The target is an L,D-TPase catalytic domain-containing protein from Bacillales.

Target sequence: MRRSLLVGLLLAVLVGTPFRTGAETKPLVIVNKAINKLALVRDGRIEAVYPVATGVNAELTPEGLFTVTVKAENPYYRKKGIPGGAPNNPLGTRWIGFNARGTDGRIYGVHGTNNPASIGSYVSQGCVRMHNRDVEHLYERVPIGARVLILRSHEPFSAIAKRYGAVR

Starting nanobody sequence: EVQLVESGGGLVQPGGSLTLSCAASGFTVSGSLMAWYRQAPGKKRELVAGINPSGKLYYMDSVKGRFTISRDNAKNSVYLQMNSLRAEDTAVYYCAASFGDGPVGERYWGQGTLVTVSS

Structure prediction before any mutation:
């Protein structure tokens, strides 16, 4: 009886207490192509804003709401057979892949660069480029399953994040 | 099942030599980017050397001239000959294989082998 109430309370503690999981705190990454900036929204606030490079249009850098499905440190650049961690690797130090256009996160992603002068420009052929230091910072804070929103908007990040329920 | 098994780590004095081996199964090394990485205590894992499918070699500047990566396709194995070892070479060494399509392929790791360079 008291074991059942404690199991009821422990089941309420284990299953019925509001065991608030990281699911409520999963970050939202917002890429605004209109200003070539990326915002990390976490814990109900805009935690950081970074400069990025994107493509000139939706065909190059897909717009929509996507999910992070793959992450890699020092990603391999297969097209030219360049090992991860090499200074000439155009993916830089991190890969955060998302499922744009029905892909599995190995085609489209947020990644570093071997050409930091390109950041802030519309020169990407499809991915979102960041300074290596910035993508390393982002990588530590963006788990698999996090949302990635890519859009072109005149709204500030706070308004965008509120519209997607990521801030109050 | 893809497996990579490193061996050959141990304790060695500065200036000494070691040969690391990586035996691969479940894929062929000749069709993959094969690389050695290392992780020193409190540091991030870093590239040491690589060999791609075409046979092109990559070395980080810190090891160039001292380390040699090689591949034996008949034994499906990759080696790292380490000469003129220094205290800063102390790390866990990992064999890695990268293959598959796209800009970020799948990467597989071995368990690591410890190399300690100590006087």
């Amino acid at each position: 009886m008291r074991r059942s109430l404690l199991v009821g309370l422990l089941l309420a503690v284990l299953v019925g207490t509001p065991f608030r999981t990281g699911a409520e705190t999963k970050p939202l990454v917002i890429v605004n192509k209109a200003i070539n900036k990326l915002a990390l929204v976490r814990d109900g606030r805009i935690e950081a804003v970074y400069p990025v490079a994107t493509g000139v249009n939706a065909e190059l850098t897909p717009e929509g709401l996507f999910t992070v499905t793959v992450k890699a440190e020092n990603p391999y650049y297969r097209k030219k057979g360049i090992p991860g961690g090499a200074p000439n690797n155009p993916l830089g130090t991190r890969w955060i892949g998302f499922n744009a256009r029905g892909t599995d996160g190995r085609i489209y992603g947020v990644h570093g660069t071997n050409n930091p002068a390109s950041i802030g420009s519309y020169v990407s052929q499809g991915c979102v480029r960041m300074h290596n230091r910035d993508v390393e910072h982002l990588y530590e804070r963006v788990p698999i399953g996090a949302r990635v929103l890519i859009l072109r908007s005149h709204e500030p990040f706070s308004a965008i994040a509120k519209r997607y329920g990521a801030v109050r | 099942e893809v497996q990579l098994v490193e061996s050959g780590g141990g304790l060695v004095q500065p200036g000494g030599s070691l040969t690391l081996s990586c035996a691969a199964s479940g894929f062929t090394v000749s069709g993959s980017l094969m690389a050695w990485y290392r992780q020193a205590p409190g540091k991030k894992r870093e590239l040491v050397a690589g060999i791609n499918p075409s046979g092109k070699l990559y070395y980080m500047d810190s090891v160039k001239g001292r380390f040699t990566i090689s591949r034996d396709n008949a034994k499906n194995s990759v080696y790292l000959q380490m000469n003129s070892l220094r205290a800063e070479d102390t790390a866990v060494y990992y064999c890695a294989a990268s293959f598959g399509d796209g800009p970020v392929g799948e990467r597989y790791w071995g368990q690591g082998t410890l190399v300690t360079v100590s006087s």

All structures and effects on binding described here are computed, and none has been tested by experiment.

## Step 1: Ser98Asp + Arg107Ile

With Ser98Asp + Arg107Ile in CDR3, the nanobody ranks far worse than the starting design, which serves as the baseline. Ser98 originally rests against the target's Tyr76, while Arg107 hydrogen-bonds to the target backbone at Glu73 and Asn74. The variant has no reliable bound model. Placing a charge beside an aromatic ring and removing hydrogen-bond donors could both contribute.

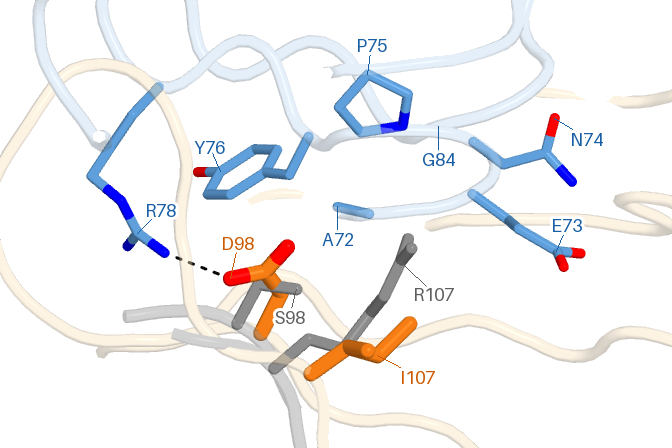
Arg107Ile and Ser98Asp near target Glu73, Asn74 and Tyr76, with old side chains in gray, new ones in orange and target residues in blue. Dashes in these pictures mark polar contacts in a single prediction; some don't hold up in repeat predictions, and the text doesn't count them.

## Step 2: Leu33Trp + Gly102Lys

Leu33Trp + Gly102Lys leaves predicted binding about the same. In CDR1, Leu33 touches target Tyr76 and Pro83; tryptophan keeps Tyr76 but trades Pro83 for Gly81. In CDR3, where Gly102 only grazes the target, lysine forms a salt bridge with Asp104, a backbone hydrogen bond to Arg78 and a contact with Arg106. The added contacts bring no net benefit, and neither edit is kept.

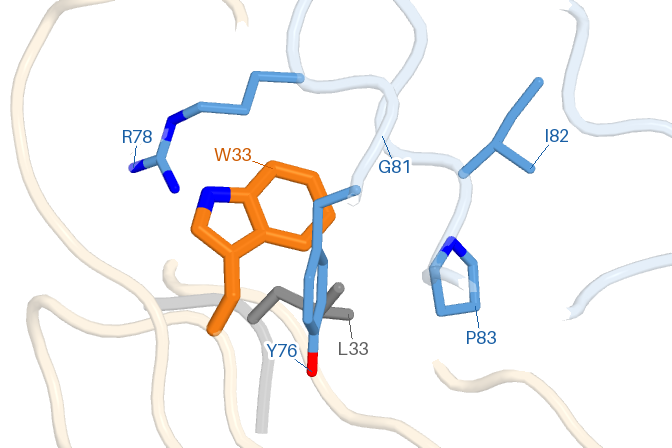
Leu33Trp beside target Tyr76, Gly81 and Pro83.

## Step 3: Tyr58Lys

The CDR2 edit Tyr58Lys is predicted to diminish binding sharply. Tyr58 lies against the target's Ile82 and Pro83, and the lysine variant cannot be placed with confidence. A flexible, charged side chain is probably a poor partner for this nonpolar stretch of loop.

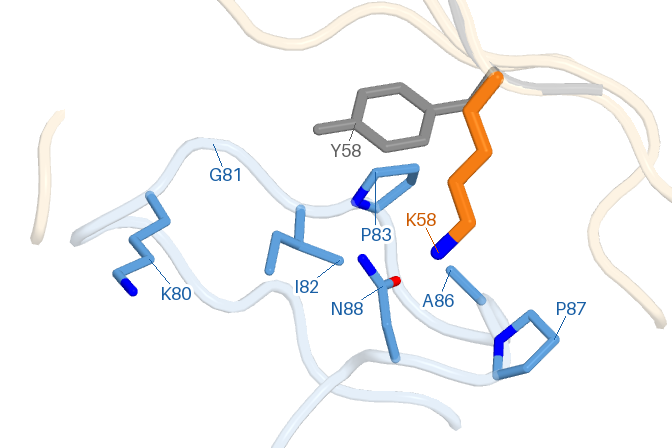
Tyr58Lys overlaid on the baseline pose, near target Lys80, Ile82 and Pro83.

## Step 4: Val104Thr

Val104Thr in CDR3 underperforms by a wide margin in silico. Valine nestles against target Pro75 and Trp95, whereas threonine leaves the binding mode uncertain. The two side chains have nearly the same shape, with a hydroxyl replacing a methyl group, so the result suggests that this spot needs a nonpolar surface.

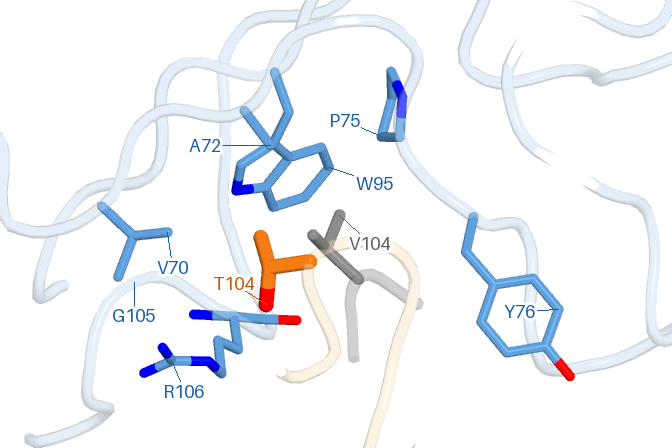
Val104Thr laid onto the baseline pose, beside target Pro75 and Trp95.

## Step 5: Tyr58Trp

Tyr58Trp ranks about level with the baseline. The larger ring preserves the contacts with target Ile82 and Pro83 and also reaches Ala86 and Asn88. There appears to be room for it, but covering more of the loop offers no evident advantage, so tyrosine stays.

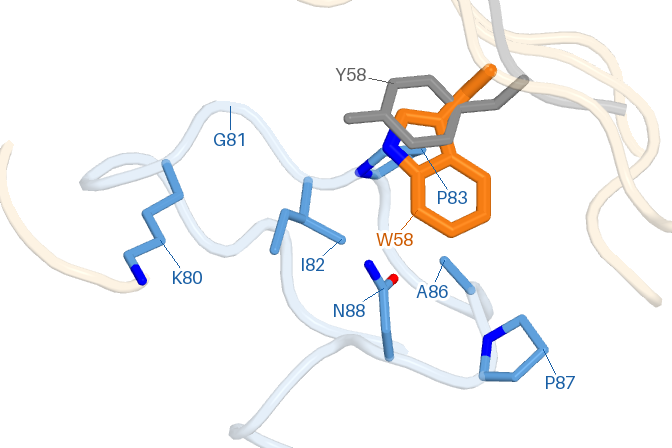
Tyr58Trp with target Ile82, Pro83, Ala86 and Asn88.

## Step 6: Gly100Glu

The modelled interaction gets weaker with Gly100Glu in CDR3. Both residues hydrogen-bond to target Arg78 through their backbone, and glutamate gains no salt bridge to it. The contacts do not explain the loss, though glycine's flexibility may help the loop take its shape.

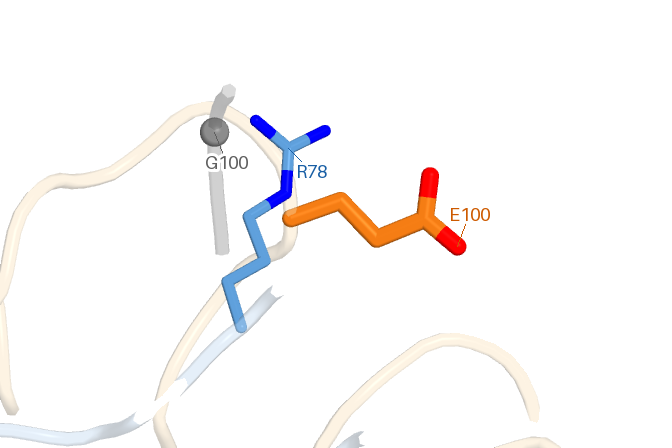
Gly100Glu next to target Arg78.

## Step 7: Leu33Asn + Ser98Thr

Leu33Asn + Ser98Thr is expected to reduce affinity greatly. Both original residues touch target Tyr76, with Leu33 also meeting Pro83, and no dependable complex emerges once they are replaced. Asparagine makes a greasy contact polar, and threonine's extra methyl may crowd the ring, but their effects cannot be separated.

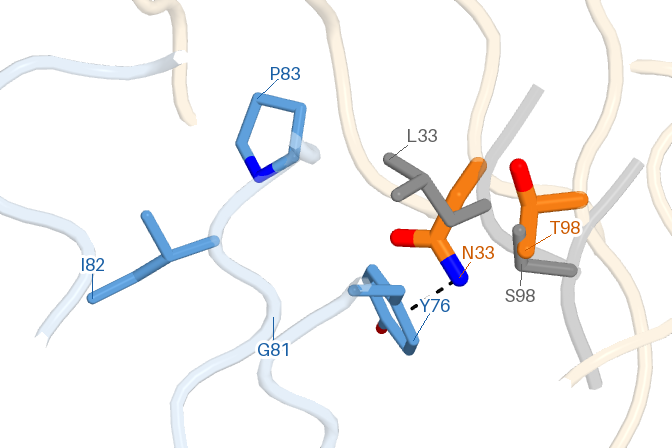
Leu33Asn and Ser98Thr around target Tyr76 and Pro83.

## Step 8: Arg107Ile

On its own, Arg107Ile ranks worse than the baseline. The hydrogen bonds to the backbone of target Glu73 and Asn74 disappear, and isoleucine, whose side chain cannot donate any, finds no lasting contact. The drop is smaller than in step 1, suggesting that Ser98Asp adds to the damage there.

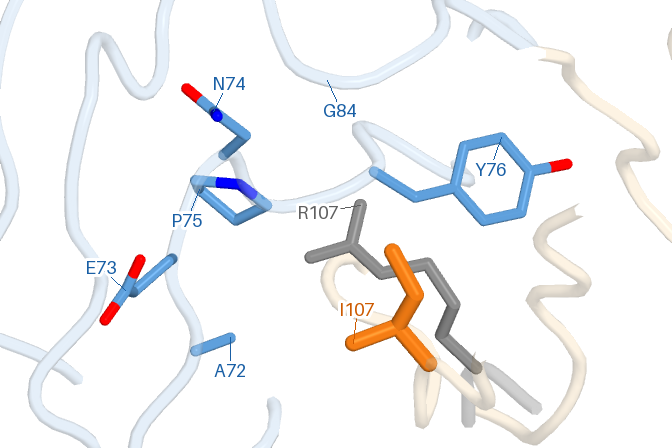
Arg107Ile near target Glu73 and Asn74.

## Step 9: Asn52Ser + Arg107Gly

The pair Asn52Ser + Arg107Gly underperforms in silico. Both original side chains hydrogen-bond to the target backbone, Asn52 of CDR2 at Gly81 and Arg107 at Glu73 and Asn74. Serine may be too short to reach, and glycine has no side chain to offer, but the variant's placement is too uncertain to show what is lost.

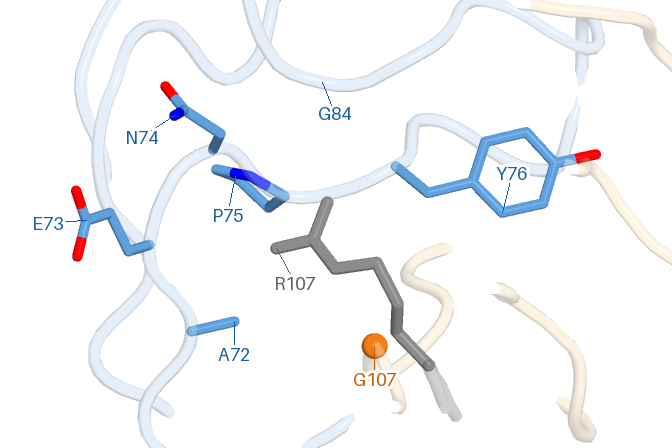
Arg107Gly with target Glu73, Asn74 and Pro75.

## Step 10: Leu33Ile + Gly100Ile

Leu33Ile + Gly100Ile makes the modelled interaction much weaker. In the baseline, Leu33 meets target Tyr76 and Pro83, and the Gly100 backbone bonds to target Arg78; the variant yields no convincing bound arrangement. Isoleucine branches close to the backbone, which could spoil the fit at 33, restrict the loop at 100, or both.

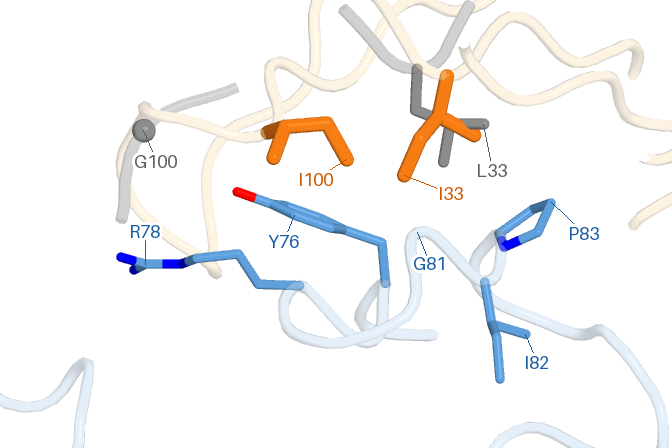
Leu33Ile and Gly100Ile near target Tyr76, Arg78 and Pro83.

## Step 11: Tyr58Thr

Predicted binding is essentially unchanged by Tyr58Thr, which is not adopted. Threonine gives up the contact with target Ile82 but retains Pro83. An aromatic ring therefore seems dispensable here, perhaps because threonine's methyl group supplies enough nonpolar surface.

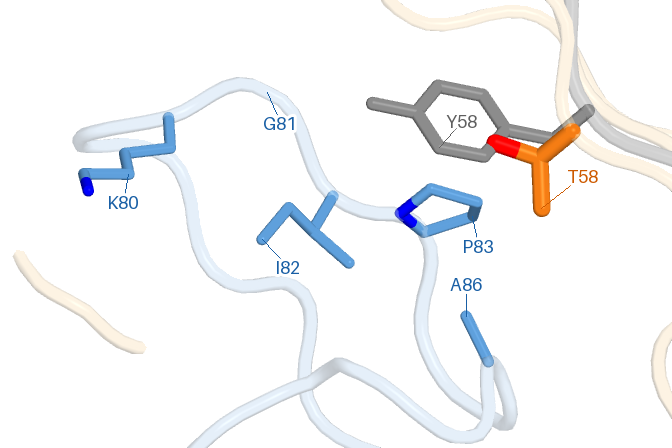
Tyr58Thr beside target Ile82 and Pro83.

## Step 12: Leu33Val + Arg107Leu

Leu33Val + Arg107Leu ranks far below the baseline, and its position on the target is unresolved. Valine may fall short of target Tyr76 and Pro83, which Leu33 reaches, while leucine at 107 cannot reproduce arginine's hydrogen bonds. Either edit could account for much of the decline.

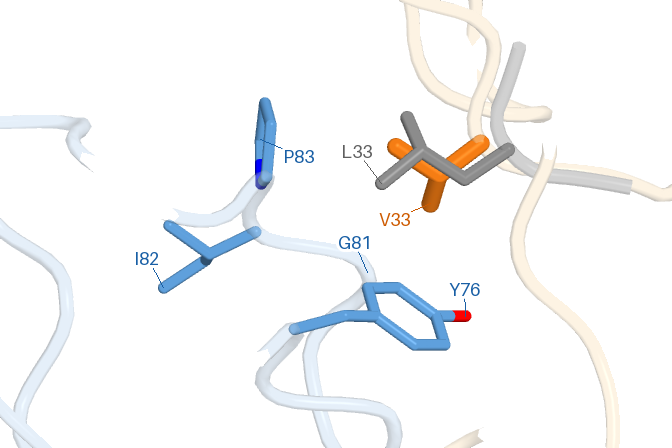
Leu33Val with target Tyr76 and Pro83.

## Step 13: Tyr58Arg + Gly105Met

Tyr58Arg + Gly105Met is predicted to diminish binding severely. It replaces the ring that meets target Ile82 and Pro83, along with a CDR3 glycine that skims target Tyr76 and Arg78. No trustworthy complex results. A positive charge at 58 echoes step 3, although methionine's bulk could also be responsible.

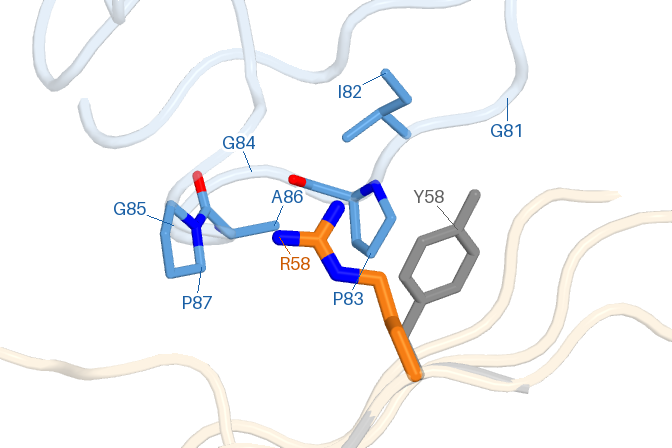
Tyr58Arg superimposed on the baseline pose, near target Ile82, Pro83 and Ala86.

## Step 14: Pro53Val + Gly105Glu

Expected affinity falls steeply with Pro53Val + Gly105Glu. Pro53 in CDR2 only brushes target Tyr76, and Gly105 has similarly faint contacts, so lost interactions explain little. The variant cannot be positioned reliably. Proline and glycine both influence backbone geometry, so altered loop shape is a plausible cause.

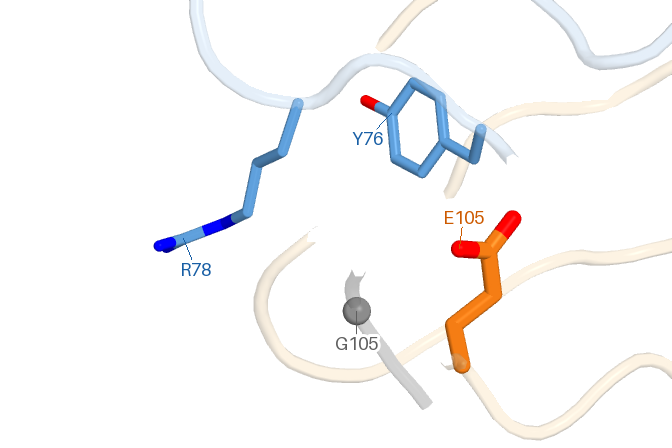
Gly105Glu near target Tyr76 and Arg78.

## Step 15: Glu106Thr

Glu106Thr in CDR3 outperforms the starting design in silico and becomes the new baseline. Despite its opposite charge, the binder's glutamate hardly engages the target's Arg106, whereas threonine forms a hydrogen bond with it. A short, well-placed polar group seems more useful here than a complementary charge on a longer chain.

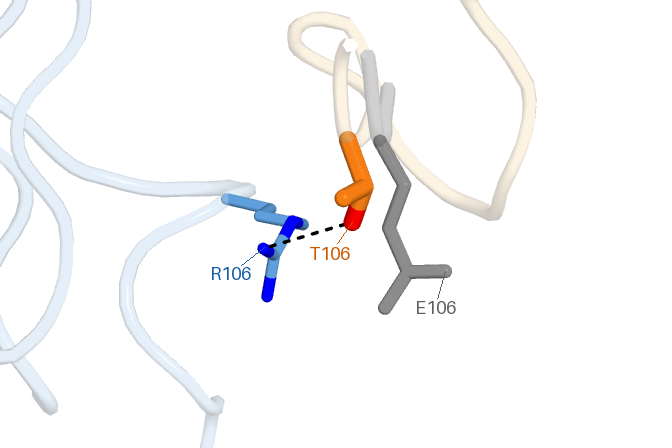
The binder's Glu106Thr beside the target's Arg106.

## Step 16: Tyr58Gln

Added to the Thr106 baseline, Tyr58Gln ranks worse. In this background, tyrosine touches target Ile82 and Pro83 and hydrogen-bonds to the Gly81 backbone. Glutamine keeps only Pro83 of these, while adding contact with Ala86 and a hydrogen bond to Asn88. Since threonine also loses Ile82 without a penalty, the trouble may be glutamine's longer, flexible polar chain.

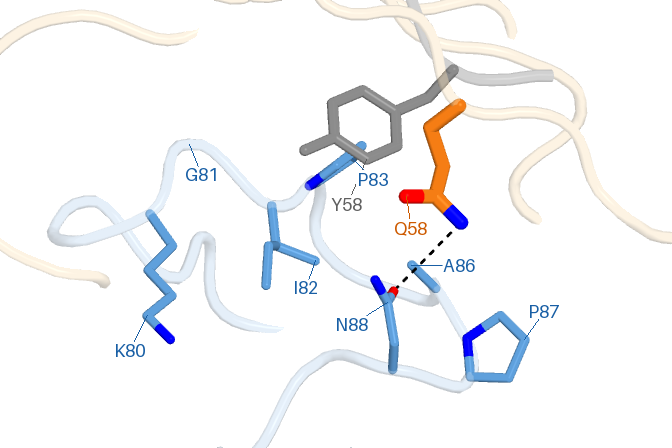
Tyr58Gln with target Gly81, Ile82, Pro83, Ala86 and Asn88.

## Step 17: Val29Phe + Pro103Ile

Val29Phe + Pro103Ile is expected to enhance affinity greatly, and both edits join the baseline. In CDR3, Pro103 touches target Ile107 and shares a backbone hydrogen bond with Arg78. Isoleucine keeps both, reaches target Tyr77 and Leu91, and adds a backbone-to-backbone bond with target Arg106. The binder's Gly102 also gains a backbone bond to Arg78.

Isoleucine offers a larger nonpolar surface and the backbone NH that proline lacks, which could explain the gain. Position 29 in CDR1 makes no persistent target contact before or after, but an indirect contribution from phenylalanine cannot be excluded.

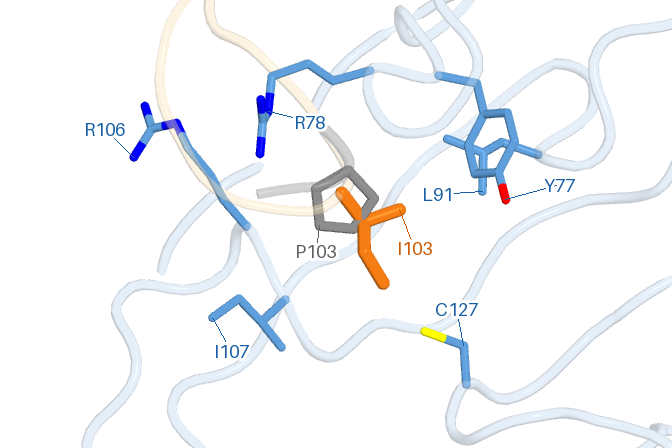
Pro103Ile among target Tyr77, Arg78, Leu91, Arg106 and Ile107.

## Step 18: Arg107Gly

With Arg107Gly, the modelled interaction gets far weaker, so arginine stays. Glycine loses the bonds to target Glu73 and Asn74 and makes no stable contact of its own. Elsewhere, the binder's Asn52 and Tyr58 lose their packing against target Gly81 and Ile82, respectively. New interactions, including a salt bridge from binder Lys44 to target Glu136, apparently cannot compensate.

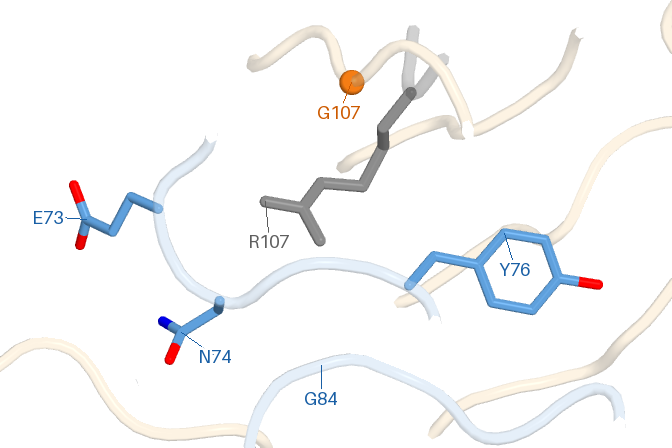
Arg107Gly near target Glu73, Asn74 and Tyr76.

## The resulting design

The best design carries Val29Phe + Pro103Ile + Glu106Thr and ranks far better than the start in silico.

Final sequence: EVQLVESGGGLVQPGGSLTLSCAASGFTFSGSLMAWYRQAPGKKRELVAGINPSGKLYYMDSVKGRFTISRDNAKNSVYLQMNSLRAEDTAVYYCAASFGDGIVGTRYWGQGTLVTVSS

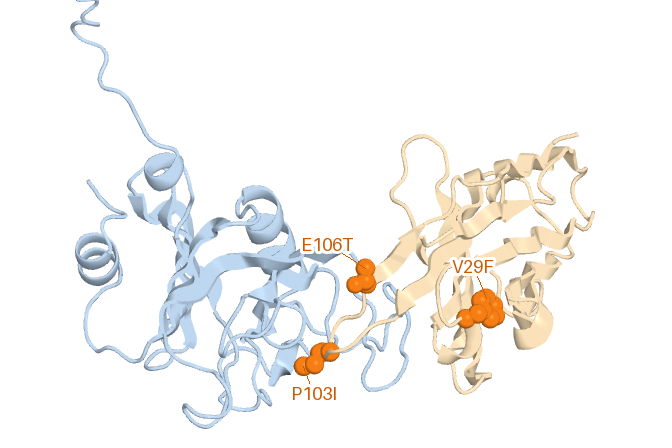
The final complex, with the target in pale blue, the binder in pale orange and the side chains that differ from the start as orange spheres.

## What this target wants from a binder

The predictions favor a binder that combines nonpolar packing with hydrogen bonds to the backbone of this mostly loop-formed site. In CDR3, that means isoleucine at 103 against target Tyr77, Leu91 and Ile107, although it is tested only alongside Phe29, and valine at 104 against Pro75 and Trp95. Threonine at 106 bonds to the target's Arg106, and arginine at 107 holds the target backbone at Glu73 and Asn74.

The binder's Leu33 and Ser98 meet target Tyr76, and its Asn52 bonds to Gly81; these seem worth keeping, though they are changed only in pairs. Framework residues Tyr37, Leu47 and Met60, which are never varied, line the target loop from Pro83 to Pro87. Binder position 58 accepts tyrosine, tryptophan or threonine.

The predictions disfavor lysine or glutamine at 58, a polar group at 104, and the loss of arginine at 107. They also favor leaving glycine at 100 and, on the weaker evidence of paired edits, at 105. Extra contacts alone do not ensure stronger predicted binding.